The target is the ArnR1-like winged helix-turn-helix domain-containing protein from Candidatus Bathyarchaeota archaeon.

Target sequence: MKLDFPSGRRGSLVITVTILRAARKGMLKTHLISSVSLSCEQFNRYLGFLKAKGFVEGYGRLYKTTEKGLELISEFESSPLTRSVLTT

Starting minibinder sequence: MSDLLREIEDAVDQIVEAIRNGEDTSSGRRRLPRLRREFIDEHPGGDDGEPIRAALDLFEFFIDDDDDDDDALFALLLMLQAAIKRRLAREEQ

Predicted complex (target, then binder):
């Protein structure tokens, strides 16, 4: 049961993929935050997870999606069902 | 290893079927994180089975809060299911 749409937020999958896509060529943290429209606190939660699991890495002040992160995007985009979730 | 993968597959199937039938998923949601820990412990020296590990890590991250991503959770479980089937098929070669 869902009662949590006061903000109209996207699901965790969409947020994850959006960050990974935005960081493909390296991006400043502040620009990544803008690209996903999250609070700094929520964004730090996702970024922390993605860094800890090796999906994103730091380059000085830039964050860049790793090859592991690119493979994850490919997995989600290769299925019609998961692509459907990404447009919701 | 094969036995653990089949156990993970069974847990995934349990959750997927519960979602399809509109049933409670609590049992599987508790079971799968335990199996994830066993999977990590049984892969000495690396992250062999990378897609399976990635999916298990995401599963735990998605369920960590009361996140309203039932559709995202379902999509992730189907991805995990497919990865397990591919791995088991390779081992039968």
């Amino acid at each position: 049961m869902k009662l949590d749409f006061p903000s109209g937020r996207r699901g965790s999958l969409v947020i994850t993929v959006t960050i990974l896509r935005a960081a493909r060529k390296g991006m400043l943290k502040t620009h990544l935050i803008s690209s996903v429209s999250l609070s700094c606190e929520q964004f730090n939660r996702y970024l922390g997870f993605l860094k800890a699991k090796g999906f994103v890495e730091g380059y000085g002040r830039l964050y860049k999606t790793t090859e592991k992160g690119l493979e994850l995007i490919s997995e989600f985009e290769s299925s019609p069902l998961t692509r459907s979730v990404l447009t919701t | 290893m094969s036995d653990l993968l089949r156990e993970i597959e069974d847990a995934v199937d349990q959750i997927v079927e519960a979602i399809r039938n509109g049933e409670d998923t609590s049992s599987g949601r508790r079971r799968l994180p335990r199996l994830r820990r066993e999977f990590i412990d049984e892969h000495p020296g690396g992250d062999d089975g990378e897609p399976i590990r990635a999916a298990l890590d995401l599963f735990e991250f998605f369920i960590d809060d009361d996140d309203d991503d039932d559709d995202a959770l379902f999509a992730l479980l189907l991805m995990l299911q497919a990865a397990i089937k591919r791995r088991l098929a390779r081992e039968e070669q």

Every structure and outcome here was computed, and none was measured in an experiment.

The first trial was M79→H, in the binder's fourth helix, where the methionine lay against the target's E75 and F76. What this change did to predicted binding was strengthen it, and it was carried forward. The histidine kept both neighbors, reached the target's T82 and formed a hydrogen bond to E75. A ring that can both rest against a phenylalanine and bond to a glutamate probably suited this mixed patch.

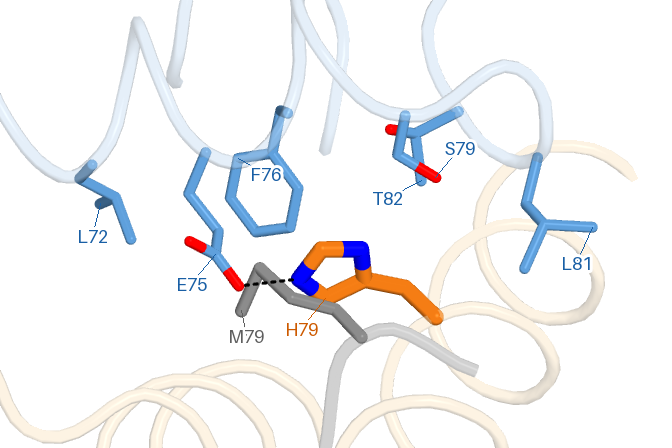
M79→H near the target's E75, F76 and T82, with the old side chain gray, the new one orange and target residues blue. Dashes in these pictures mark polar contacts in a single prediction; a bond that most other predictions lack is treated as absent in the text.

Next came F62→N, in the third helix, replacing a ring that touched the target's S12 and L13. This variant was predicted to bind worse and was dropped. The asparagine made a hydrogen bond to S12 but gave up L13, and the binder's L58 lost touch with the target's L72. One polar bond apparently could not pay for the missing hydrophobic surface.

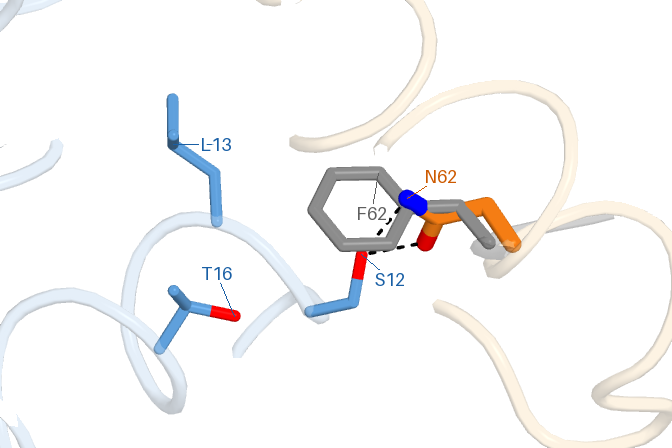
F62→N beside the target's S12, L13 and T16.

The third trial combined D48→T/P51→Y/H79→K. The binder's D48 had a salt bridge with the target's K53, P51 touched its E75, and H79 had the contacts just described. Binding-wise, the variant was predicted to be severely impaired, and it was discarded. No reliable bound arrangement emerged. Losing the salt bridge or the histidine could have mattered, but the three changes cannot be separated.

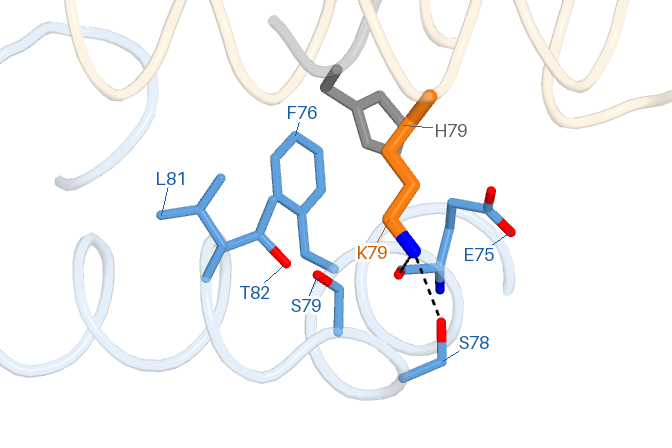
H79→K near the target's E75, F76 and T82.

Then came L58→D, at a third-helix leucine nestled among the target's F49, L72 and F76. The computed verdict for binding was a large impairment, so the leucine stayed. The variant could not be placed on the target with any confidence. Burying a carboxylate among hydrophobic side chains strips it of water and offers no partner in return, which likely explains the loss.

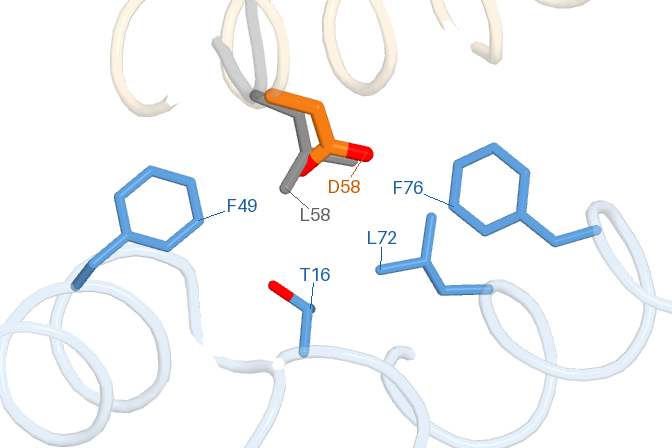
L58→D, overlaid on the earlier design's pose, with the target's F49, L72 and F76.

The fifth trial was D48→E/D57→V/F62→L, all in the third helix. Both aspartates formed salt bridges with the target's K53, D57 also touched its F49, and F62 met its S12 and L13. The modelled bond with the target was far weaker than in the running best, and nothing was kept. With no trustworthy complex to inspect, I can only suggest that removing a charge near K53 while shrinking a hydrophobic contact was too much together.

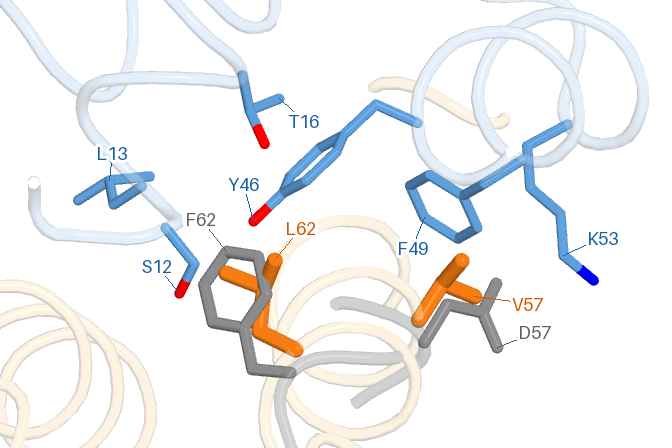
F62→L and D57→V with the target's S12, L13, F49 and K53.

A72→E followed, at a fourth-helix alanine touching the target's G11 and L13. Its predicted effect was to strengthen binding, and it joined the running best. The glutamate formed hydrogen bonds to the target's backbone at G11, S12, L13 and V14, and also brushed V85. Here a loop runs into a helix, whose first turn typically has unpaired amide groups and a partial positive charge. The carboxylate probably capped that helix end.

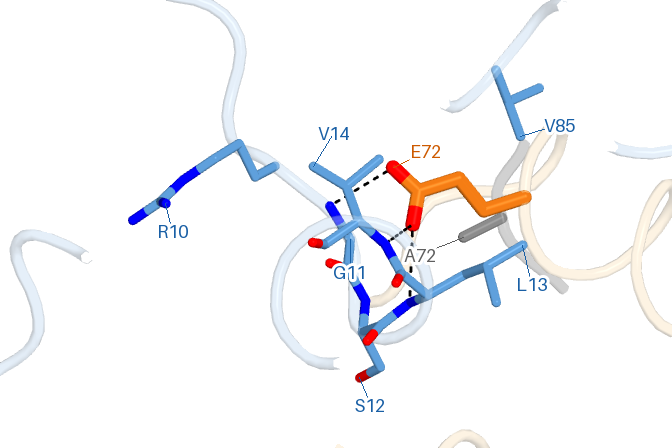
A72→E with the target's G11 through V14 and V85.

The seventh trial paired A55→L/D66→M, in the third helix and the following loop, where neither residue had a steady target contact. Here was the deal: the variant was expected to bind worse, and it was set aside. The leucine reached the target's F76, while the methionine only grazed S12 and L13. Meanwhile, the binder's D57 lost its salt bridge to K53, and its D68 lost hydrogen bonds to S12. A disturbed loop is one possible reason, though neither change was tested alone.

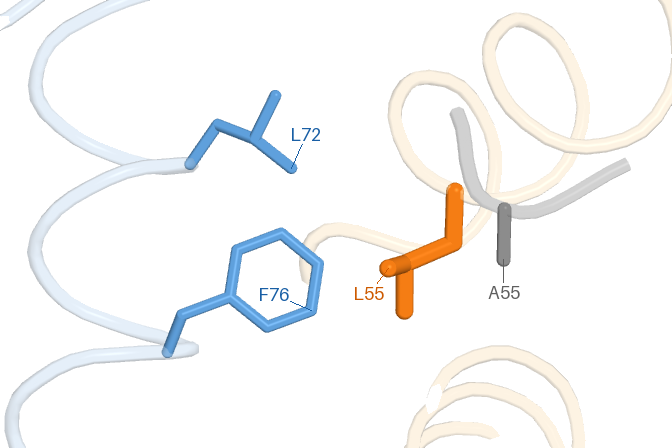
A55→L near the target's L72 and F76.

Next was D47→R/P51→H/D71→R. In the third helix, D47 had a salt bridge with the target's K68, and P51 had no consistent partner in this design. In the fourth, D71 skimmed the target's V85. Predicted binding was improved, and all three changes were carried forward. R47 now paired with the target's E71, H51 lay against its E75 and F76, and R71 settled onto its V85. Positive or hydrogen-bonding side chains plausibly suited those glutamates, but no single change can claim the gain.

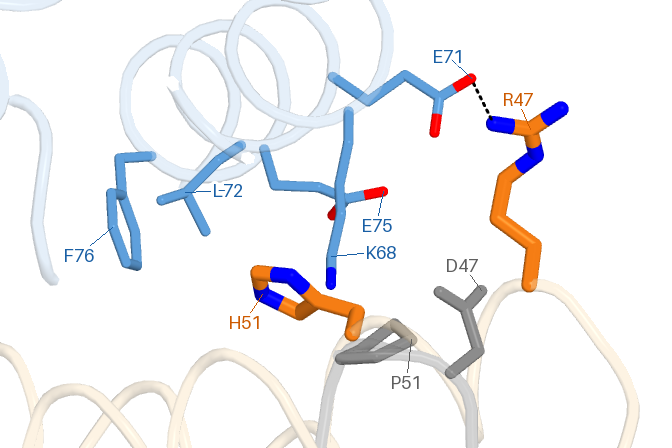
P51→H and D47→R with the target's K68, E71, E75 and F76.

The ninth trial was D57→G/L58→S. The aspartate touched the target's F49 and bridged to K53, while the leucine sat among its F49, L72 and F76. The predicted verdict was severe impairment, and the pair was dropped. No dependable binding position was found. As with aspartate, serine at 58 probably left the hydrophobic patch unsatisfied, although glycine could also have loosened the helix.

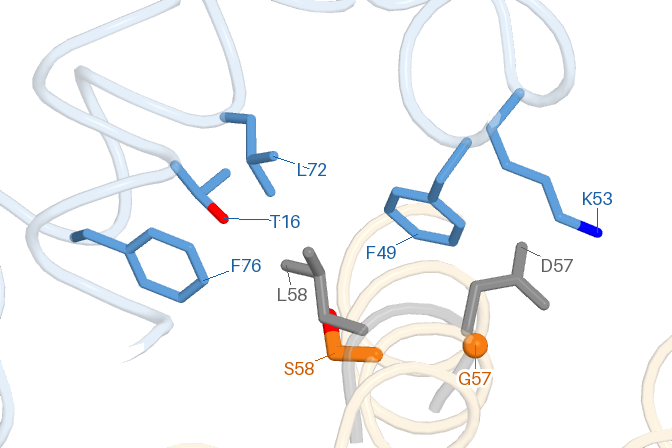
L58→S and D57→G, overlaid on the earlier design's pose, with the target's F49, K53, L72 and F76.

Then came A55→L/D68→I, at a helix position and a loop position that both lacked lasting target contacts in the running best. The computed bond with the target was stronger, and this variant became the running best. L55 again met the target's F76, while I68 found no steady partner. The binder's H51 gained a hydrogen bond to the target's E75, and its D65 gained one to S12, though D57 lost its bridge to K53. Since A55→L had also appeared in a losing variant, its value may depend on the surrounding changes.

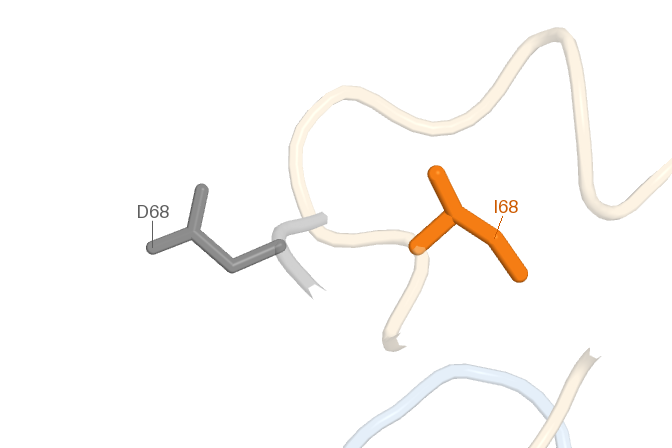
D68→I, with the old binder overlaid on the new pose and no target residue near enough to draw.

The eleventh trial, R71→E, replaced an arginine that by now formed a hydrogen bond to the target's T88. The change was predicted to weaken binding, so the arginine stayed. The glutamate touched the target's V85 but missed T88, and the binder's D65 lost its bonds to S12 and Y46. Arginine's reach and hydrogen-bond donors probably helped hold this edge in place.

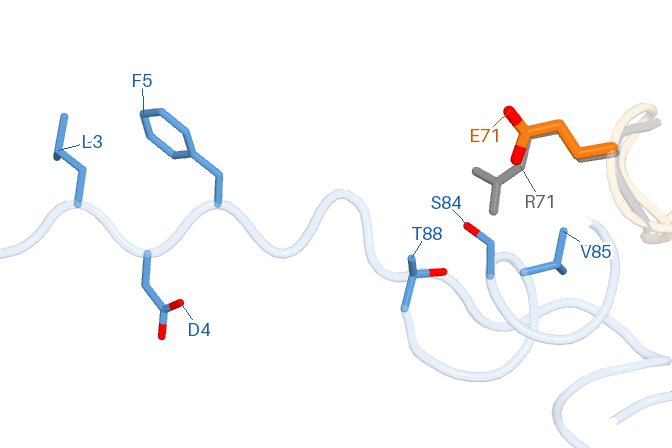
R71→E near the target's D4, V85 and T88.

F61→Q/R71→F came next. The binder's F61, in the third helix, lay against the target's R45, Y46 and F49, with a backbone hydrogen bond to R45, and R71 bonded to T88. This variant was predicted to bind far worse and was rejected. Q61 retained only F49, while F71 touched the target's L81 and V85 but lost T88. Giving up a broad aromatic contact was likely costly, though the missing arginine may have contributed too.

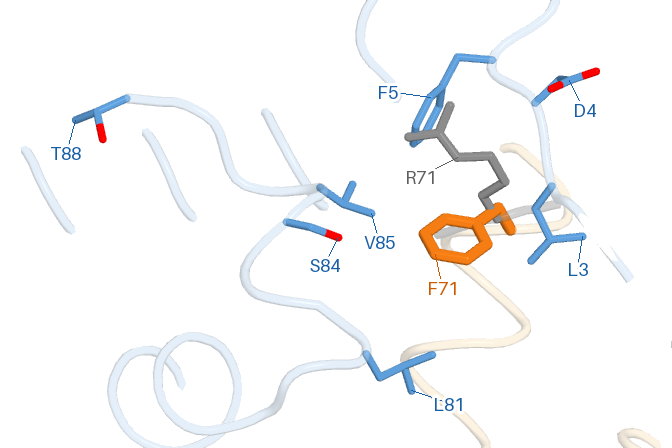
R71→F with the target's L81, V85 and T88.

The thirteenth trial was A54→S, at a third-helix alanine touching the target's F55. Binding-wise, the prediction was essentially unchanged, and the alanine stayed. Serine made the same contact, suggesting that either small side chain fits here.

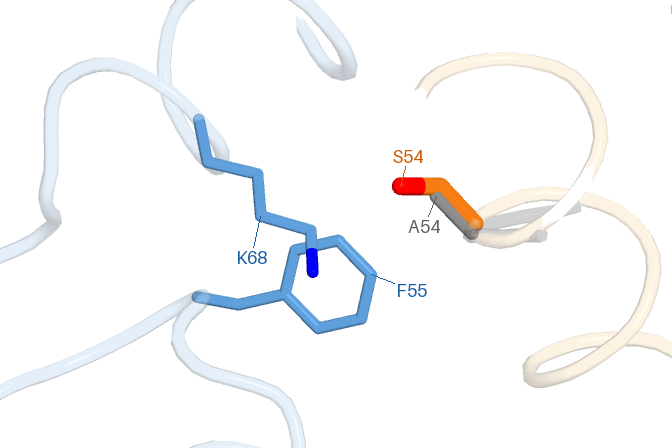
A54→S beside the target's F55 and K68.

Q81→R changed a fourth-helix residue with no regular target contact. The computed verdict was no real change, and it was not adopted. The arginine found no partner either, presumably because this position lies outside the interface.

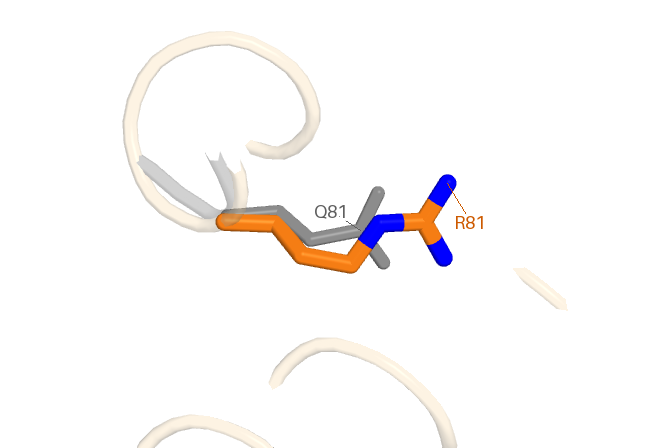
Q81→R, with no target residue close enough to show.

Then came R20→H/E72→F/A75→E. The binder's R20, in the first helix, had no steady contact, its E72 bonded to the target's backbone from S12 to V14, and its A75 touched T82. The predicted bond was far weaker than in the running best, so the variant was dropped. It gave no credible complex. Phenylalanine cannot cap a helix, and glutamate may have crowded T82, but neither explanation was isolated.

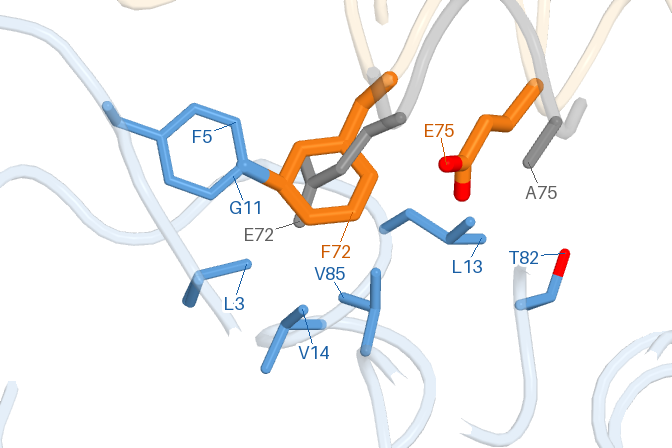
E72→F and A75→E with the target's G11, L13, V14, T82 and V85.

The sixteenth trial was R6→D/A54→S. The first-helix arginine had no steady hold on the target, and the alanine touched the target's F55. The pair left predicted binding about as it was and was not kept. S54 behaved as before and D6 found no partner, so reversing this charge apparently mattered little.

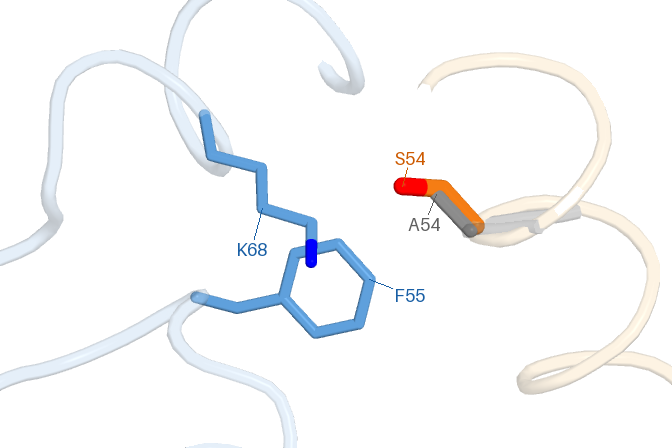
A54→S with the target's F55 and K68.

L55→F enlarged the binder residue resting on the target's F76. The variant was expected to bind about the same, and the leucine remained. The ring added contacts with the target's L72 and E75, but the binder's H51 lost its hold on E75. The gains and losses may simply have cancelled.

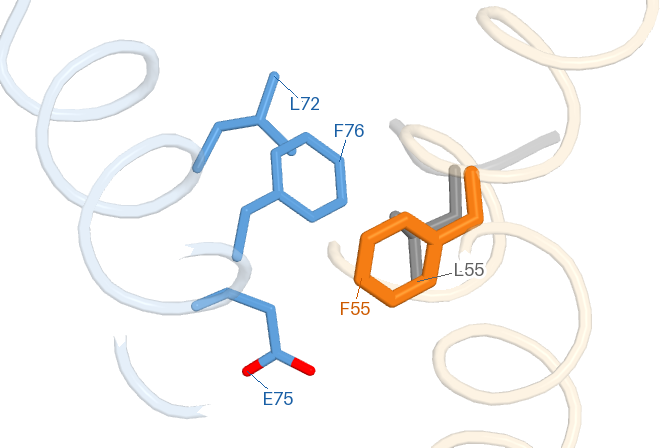
L55→F with the target's L72, E75 and F76.

D65→Y replaced a loop aspartate that formed hydrogen bonds to the target's S12 and Y46 and a salt bridge with R45. Modelled binding was roughly unchanged, and the aspartate stayed. The tyrosine lay against R45 and formed a hydrogen bond to it, perhaps compensating for the lost polar network.

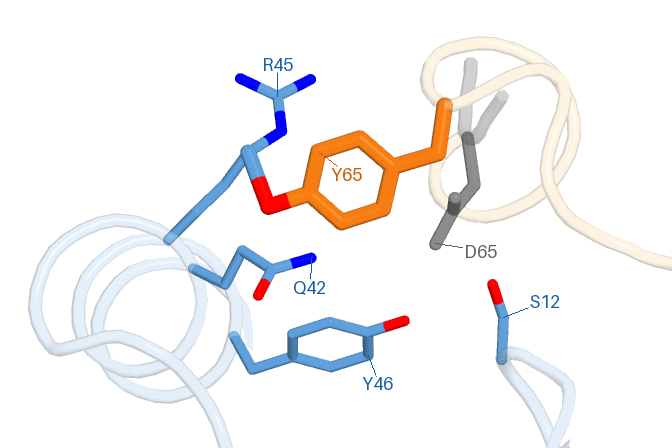
D65→Y with the target's S12, R45 and Y46.

The best design overall came from the tenth trial and carried D47→R/P51→H/A55→L/D68→I/D71→R/A72→E/M79→H. It was predicted to bind far better than the start, with a confidently modelled interface.

Final sequence: MSDLLREIEDAVDQIVEAIRNGEDTSSGRRRLPRLRREFIDEHPGGRDGEHIRALLDLFEFFIDDDDIDDRELFALLLHLQAAIKRRLAREEQ

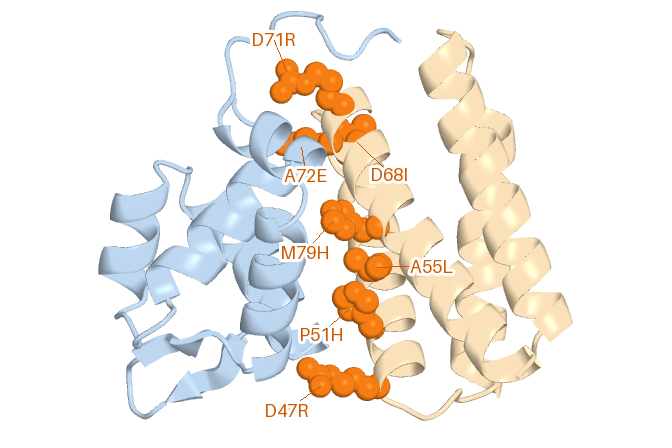
The whole final complex, with the target pale blue, the binder pale orange and side chains that differ from the start as orange spheres.

For this target, the predictions favor a hydrophobic center on the binder's third helix: leucine at 58 against the target's F49, F55, L72 and F76, and phenylalanines at 61 and 62 against its R45, Y46 and F49 and its S12, L13 and T16, respectively. Beside these, binder position 54 accepted alanine or serine, and 55 leucine or phenylalanine.

Around that center, they favor well-placed polar groups. The clearest cases were glutamate at 72 for the target's backbone at S12 to V14, histidine at 79 for its E75 and F76, and arginine at 71 for its T88. R47 and H51 also suited the target's glutamates, though they were only tested in combination, and position 65 tolerated aspartate or tyrosine.

The predictions argue against polar replacements at 58, 61 or 62 and against glutamate at 71. Removing D57 or E72 also looked risky, although both were only removed alongside other changes, while changes at 6 and 81 offered no predicted gain.